Redesigning a Helical Minibinder for a Transthyretin-like Protein

The target is a transthyretin-like family protein from the nematode group Rhabditomorpha. Its binding site spans several strands and their adjoining loops, where hydrophobic side chains lie among charged residues and exposed backbone groups.

Target sequence: MKTVCLLLGCVLVGVNAKMQNITVKGTTICNKKRLGGVTVELWEKDTLDPNDLLASVSTSSEGEFLVKGGQNEFGSIEPFIRVIHTCNVKKSKCKRVSEYEIPKSKINGVYNMTFVTLDIHSAVDSEKC

The binder is a 68-residue minibinder that meets this site with its second helix.

Starting sequence: GEIERRIRQLERRLRRIFRRLRRLERQLREAERSGASARRQAYLKRRVRDTRIEILETQNQIAQLELA

Every structure and effect described here rests on computational prediction, not measurement. Each design is made from the best one so far, called the baseline, and is compared with it.

The first design carries L67A. Leu67, near the end of the binder's second helix, rests against target residues Ile29, Lys32 and Phe115. The binder bearing L67A is predicted to stick to the target worse than the baseline. Alanine reaches only Phe115, which suggests that leucine's longer side chain is needed to cover this patch. Leu67 stays.

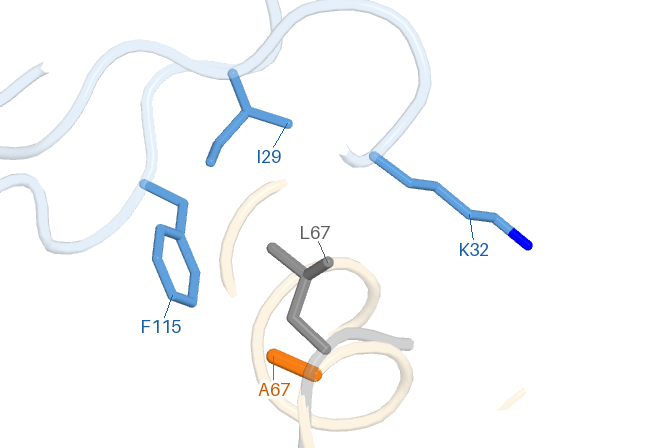
L67A, with the old side chain in gray, the new one in orange and target residues Ile29, Lys32 and Phe115 in blue. Dashes in these pictures mark polar contacts in a single prediction; the discussion ignores those that don't recur across predictions.

The second design combines E57P and N60F. Binder Glu57 hydrogen bonds to target Tyr111, and binder Asn60 to the target backbone at Met113 and Phe115. Carrying both mutations, the binder is expected to attach far less firmly. No reliable bound arrangement emerges. Proline may disrupt the helix, and phenylalanine cannot replace asparagine's hydrogen bonds, so either could be responsible. Neither is kept.

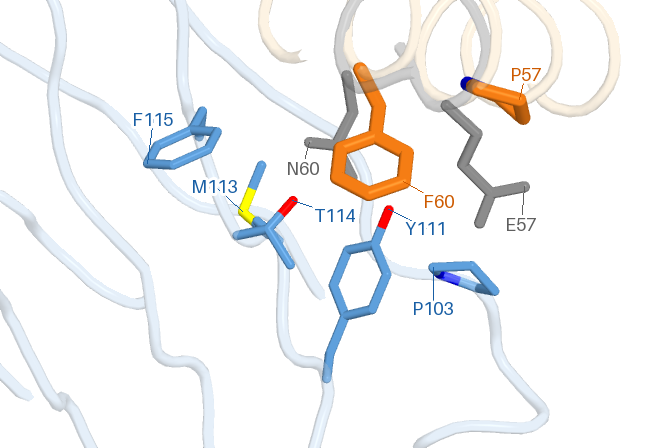
N60F and E57P beside target Pro103, Tyr111, Met113, Thr114 and Phe115.

The third design pairs I53L with E66K. Binder Ile53 lies against target Glu101 and Pro103, while Glu66 only grazes target Lys32. Modeling suggests that, with these mutations, the binder loses much of its affinity. Its position on the target becomes uncertain. Leucine branches differently from isoleucine and may fit poorly, or the new lysine may repel target Lys32. The baseline is unchanged.

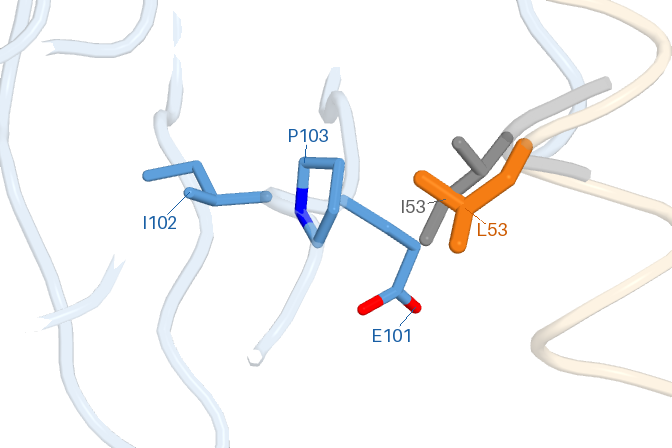
I53L beside target Glu101, Ile102 and Pro103.

The fourth design introduces N60S, Q64N and L67Y. These replace the asparagine that bonds to the target backbone, a glutamine lying on target Thr114 and Phe115, and the leucine covering target Ile29, Lys32 and Phe115. Introduced together, they are predicted to impair binding. Ser60 bonds to target Thr114 and the Met113 backbone, and Tyr67 adds a hydrogen bond to target Arg34. However, Asn64 scarcely reaches its neighbors, and binder Arg49 loses a bond to the backbone of target Pro79. Poorer packing may outweigh the new bonds, and the set is dropped.

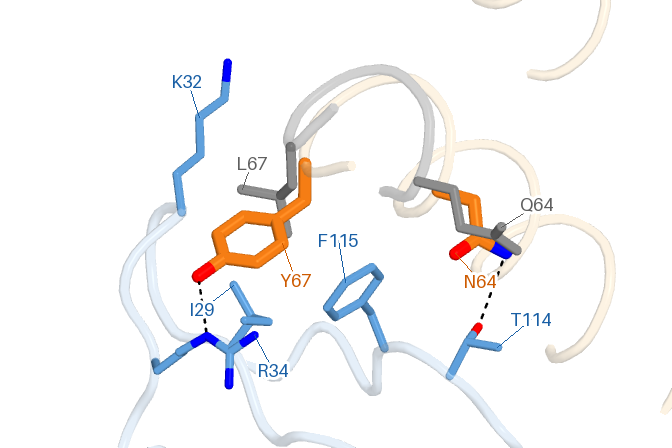
L67Y and Q64N beside target Ile29, Lys32, Arg34, Thr114 and Phe115.

The fifth design makes N60S alone, changing the residue that bonds to the target backbone at Met113 and Phe115. N60S is a predicted gain for binding. Serine keeps those bonds, although binder Arg49 again loses its bond to target Pro79. A shorter side chain probably satisfies the same backbone groups with less crowding. The result also points to Q64N, L67Y or the combination as the trouble in the fourth design. N60S enters the baseline.

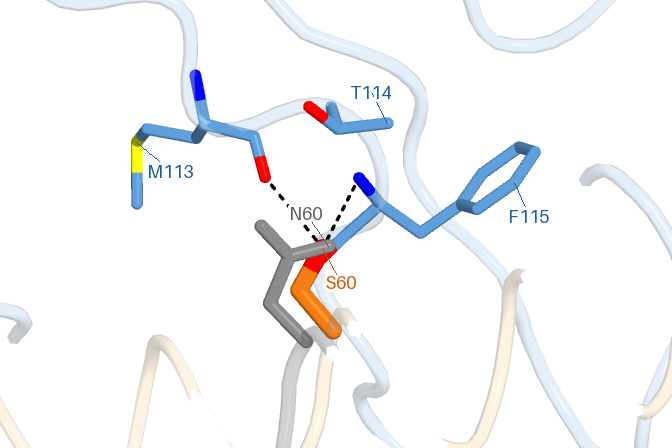
N60S beside target Met113, Thr114 and Phe115.

The sixth design adds F18I, Q59R and E66F. Phe18, on the binder's first helix, has no lasting contact with the target. Gln59 touches target Ile120, and Glu66 now lies against target Lys32. With these mutations in place, computed binding rises. Arg59 keeps the Ile120 contact and adds a hydrogen bond to the backbone of target His121, while Phe66 rests on Lys32 and Ile18 remains unengaged. Binder Arg49 also recovers its bond to target Pro79. The reach of Arg59 is a plausible cause, though its effect is not isolated. All three mutations are carried forward.

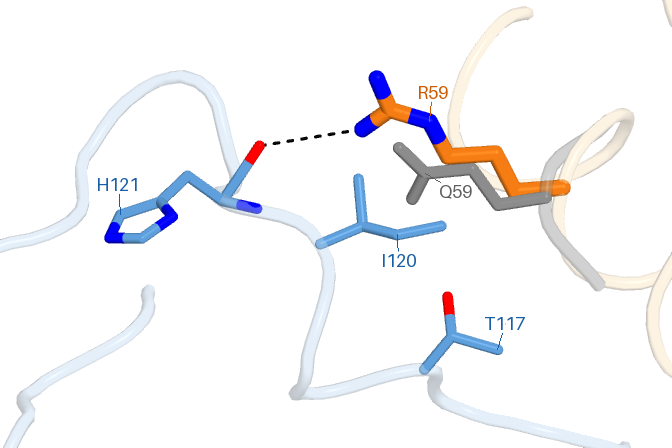
Q59R beside target Thr117, Ile120 and His121.

The seventh design makes S60F, replacing the serine that bonds to the target backbone at Met113 and Phe115. The binder bearing S60F is predicted to stick far worse than the baseline. It no longer settles into a well-defined position. With serine favored over asparagine, and phenylalanine strongly disfavored, this spot appears to need a small hydrogen-bonding group. Ser60 stays.

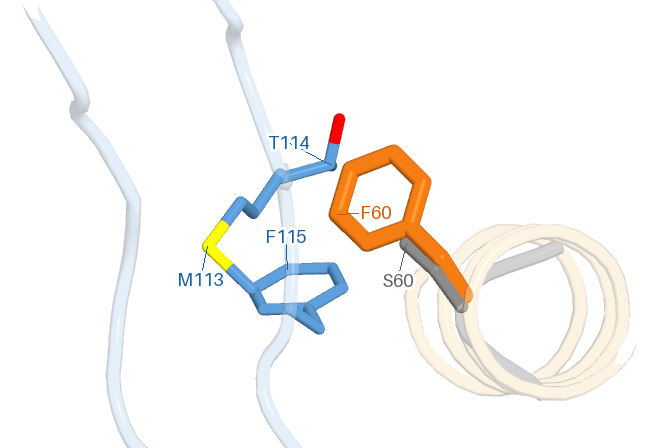
S60F laid onto the earlier design's pose, beside target Met113, Thr114 and Phe115.

The eighth design combines R49D and R52L. Binder Arg49 lies against target Glu78 and Glu101 and bonds to the backbone of Pro79 and Ile102. Binder Arg52 forms a salt bridge with target Glu101 and touches Ala123. Modeling suggests that the binder loses affinity upon these mutations. It shifts on the target, with Asp49 bonding to target Lys104 and Ser105 and Leu52 resting on target Glu101 and Pro103. Binder Glu57 loses its bond to target Tyr111, and binder Glu25 comes close to the like-charged Glu101. Removing positive charge beside an acidic patch probably causes the shift. Both arginines are retained.

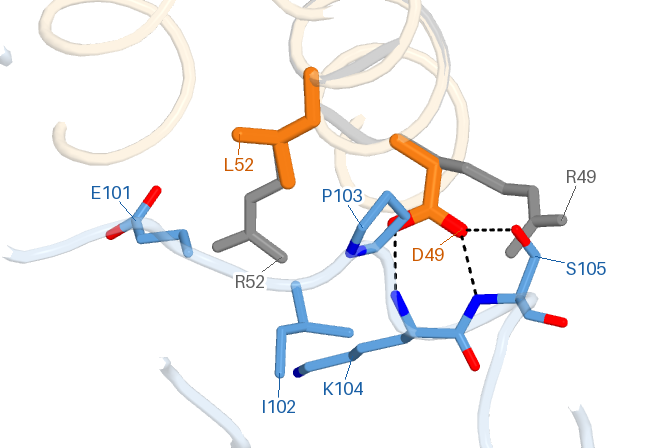
R49D and R52L, with the old binder laid onto the new pose, beside target Glu101 through Ser105.

The ninth design carries R59Y, Q64L and L67V. Arg59 contacts target Ile120 and His121, Gln64 target Thr114 and Phe115, and Leu67 the patch around target Ile29. When introduced into this binder, the mutations are expected to impair binding. Tyr59 lacks the bond to the His121 backbone, Leu64 loses Thr114, and Val67 meets the same partners with a smaller side chain. The lost bond and thinner packing may both contribute. None is adopted.

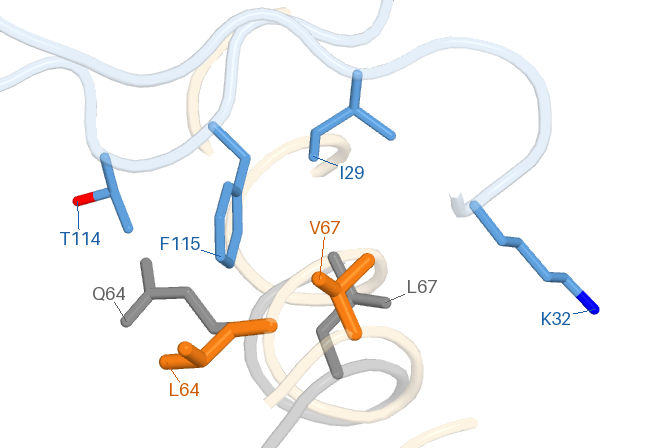
L67V and Q64L beside target Ile29, Lys32, Thr114 and Phe115.

The tenth design introduces R49A, I53Y and A63G. Arg49 bonds to the target backbone beside the acidic patch, Ile53 sits on target Glu101 and Pro103, and Ala63 touches target Phe115. The combination is a large predicted loss for binding. The binder cannot be placed reliably, so new contacts offer no explanation. Alanine cannot make arginine's bonds, tyrosine adds bulk and glycine tends to destabilize helices, any of which might matter. The baseline stands.

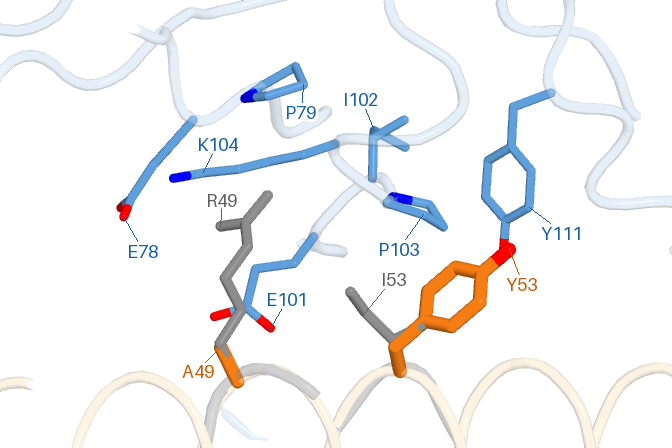
R49A and I53Y laid onto the earlier design's pose, near target Glu78, Pro79, Glu101, Ile102 and Pro103.

The eleventh design pairs L56H with F66E. Leu56 lies against target Tyr100 and Met113, and Phe66 against target Lys32. With this pair in place, predicted binding rises. His56 touches target Met113 and Val116 and hydrogen bonds to the Met113 backbone, while the restored Glu66 only brushes Lys32. Binder Arg49 gains a salt bridge with target Glu101, and Ser60 a bond to target Thr114. The added polar contacts probably help, and a ring at binder position 66 seems dispensable. Both mutations enter the baseline.

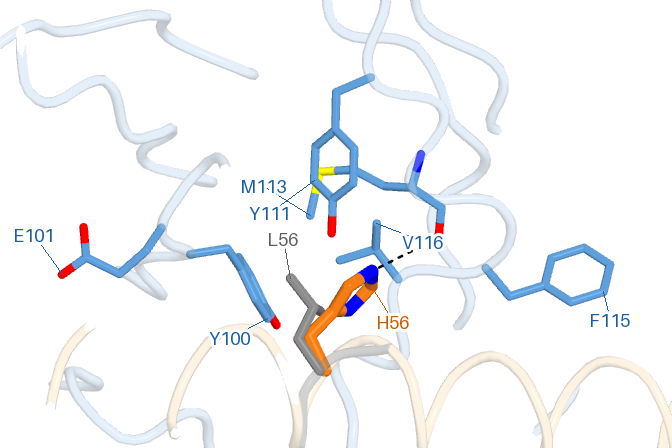
L56H beside target Tyr100, Glu101, Tyr111, Met113, Phe115 and Val116.

The twelfth design makes H56Y and Q64V. His56 contacts target Met113 and Val116, while Gln64 lies on target Thr114 and Phe115 and now also bonds to Thr114. The binder bearing both is predicted to stick better than the baseline. Tyr56 rests on target Tyr100 and Ser122 and bonds to the backbone of Ala123, and Val64 touches only Phe115. Binder Arg49 gains contact with target Lys104 but loses its salt bridge, and Ser60 loses its bond to Thr114. Tyrosine's ring and far-reaching hydroxyl may more than repay these losses, though valine could share the credit. Both are carried forward.

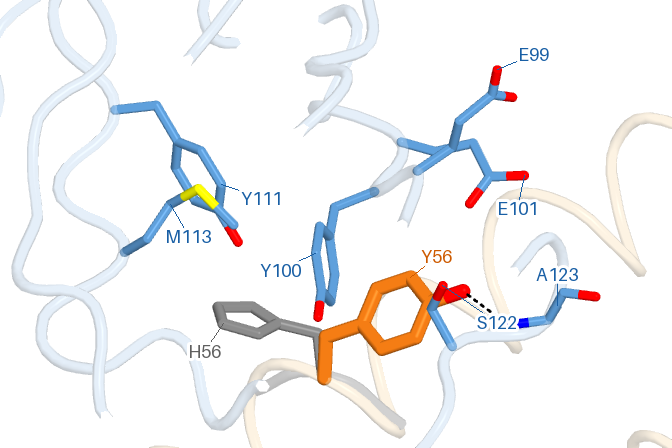
H56Y near target Tyr100, Met113, Ser122 and Ala123.

The thirteenth design combines I53Y and E66Y. Ile53 sits on target Glu101 and Pro103, and Glu66 lightly contacts target Lys32. Carrying the two new tyrosines, the binder is expected to attach far less firmly. Both rings meet the same partners, but binder Arg49 loses its contact with target Glu78 and its backbone bonds to Pro79 and Ile102. A bulky residue at position 53, one helical turn away, may displace the arginine. Neither mutation is kept.

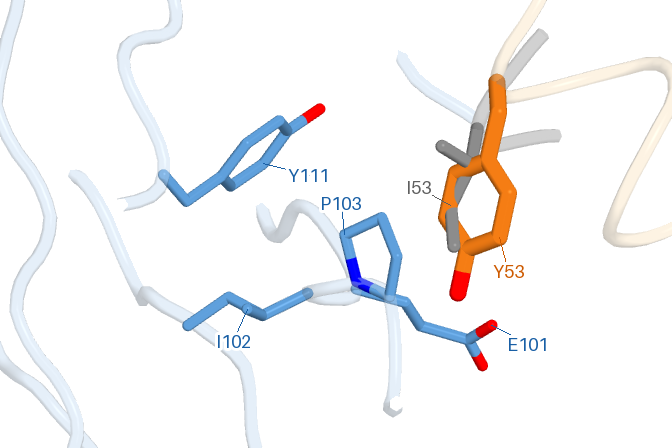
I53Y beside target Glu101, Ile102, Pro103 and Tyr111.

The fourteenth design pairs I53H with A63L, changing the residue on target Glu101 and Pro103 and a small one facing target Phe115. Modeling suggests a large loss of affinity. His53 keeps isoleucine's partners, Leu63 extends to target Ile29, Lys32 and Thr117, and binder Glu66 gains a salt bridge with Lys32. Yet Arg49 loses the same contacts as in the thirteenth design. The repetition implicates a ring at position 53, although crowding by Leu63 cannot be excluded. The baseline is unchanged.

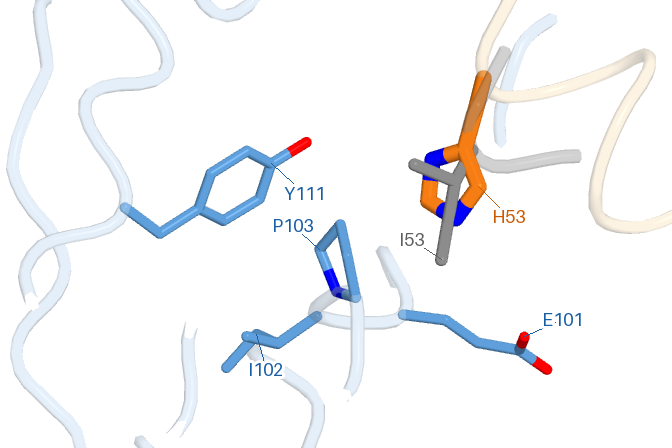
I53H beside target Glu101, Ile102, Pro103 and Tyr111.

The fifteenth design makes V64I, altering a valine that rests on target Phe115. V64I is predicted to be roughly binding-neutral. Isoleucine also reaches target Thr114, but the extra contact apparently adds little. Val64 stays.

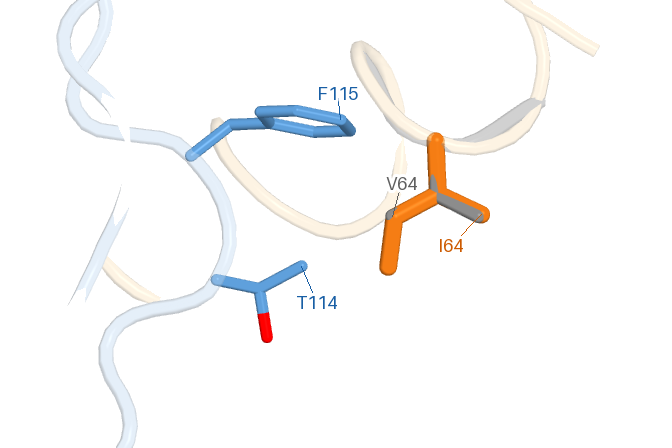
V64I beside target Thr114 and Phe115.

The sixteenth design carries R52K and E57V. Arg52 forms a salt bridge with target Glu101 and touches Ala123, while Glu57 lies against target Tyr111 and hydrogen bonds to it. With these mutations in place, computed binding falls sharply. Lys52 preserves the salt bridge, but Val57 hardly reaches Tyr111. Binder Tyr56 leaves target Ser122 and Ala123 and bonds to Glu101 instead. The lost Tyr111 bond and the rearranged tyrosine are likely contributors, though the two mutations cannot be separated. Neither is adopted.

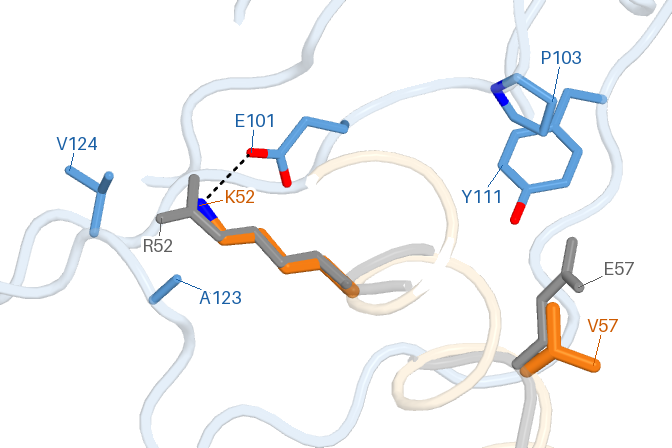
R52K and E57V beside target Glu101, Pro103, Tyr111, Ala123 and Val124.

The best design overall is the twelfth, which differs from the start by F18I, L56Y, Q59R, N60S and Q64V. It is predicted to bind far better than the starting design, and its interface is modeled with confidence.

Final sequence: GEIERRIRQLERRLRRIIRRLRRLERQLREAERSGASARRQAYLKRRVRDTRIEIYETRSQIAVLELA

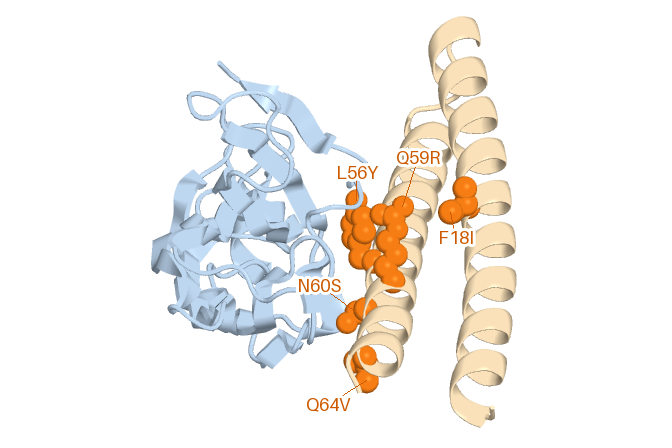
The whole final complex, with the target in pale blue, the binder in pale orange and the side chains that differ from the start as orange spheres.

For this target, the predictions favor a helix whose side chains hydrogen bond to exposed target backbone. The clearest case is a small polar serine at binder position 60. Tyrosine at 56 and arginine at 59 make similar bonds, though each arrives alongside other mutations. Arginines at 49 and 52 suit the acidic patch of target Glu78 and Glu101, with isoleucine beside them at 53 and glutamate at 57 bonding to target Tyr111. Around target Phe115, the favored binder residues are nonpolar: alanine at 63, valine or isoleucine at 64 and leucine at 67. Position 66 appears more tolerant.

The predictions disfavor a bulky ring at 60, trimming Leu67 to alanine and removing the arginines at 49 and 52 together. Every design that replaces Ile53 or Glu57 also fares far worse, so both are best preserved, although neither is tested alone. Added contacts appear to be worth little when they cost Arg49 its hold on the target backbone.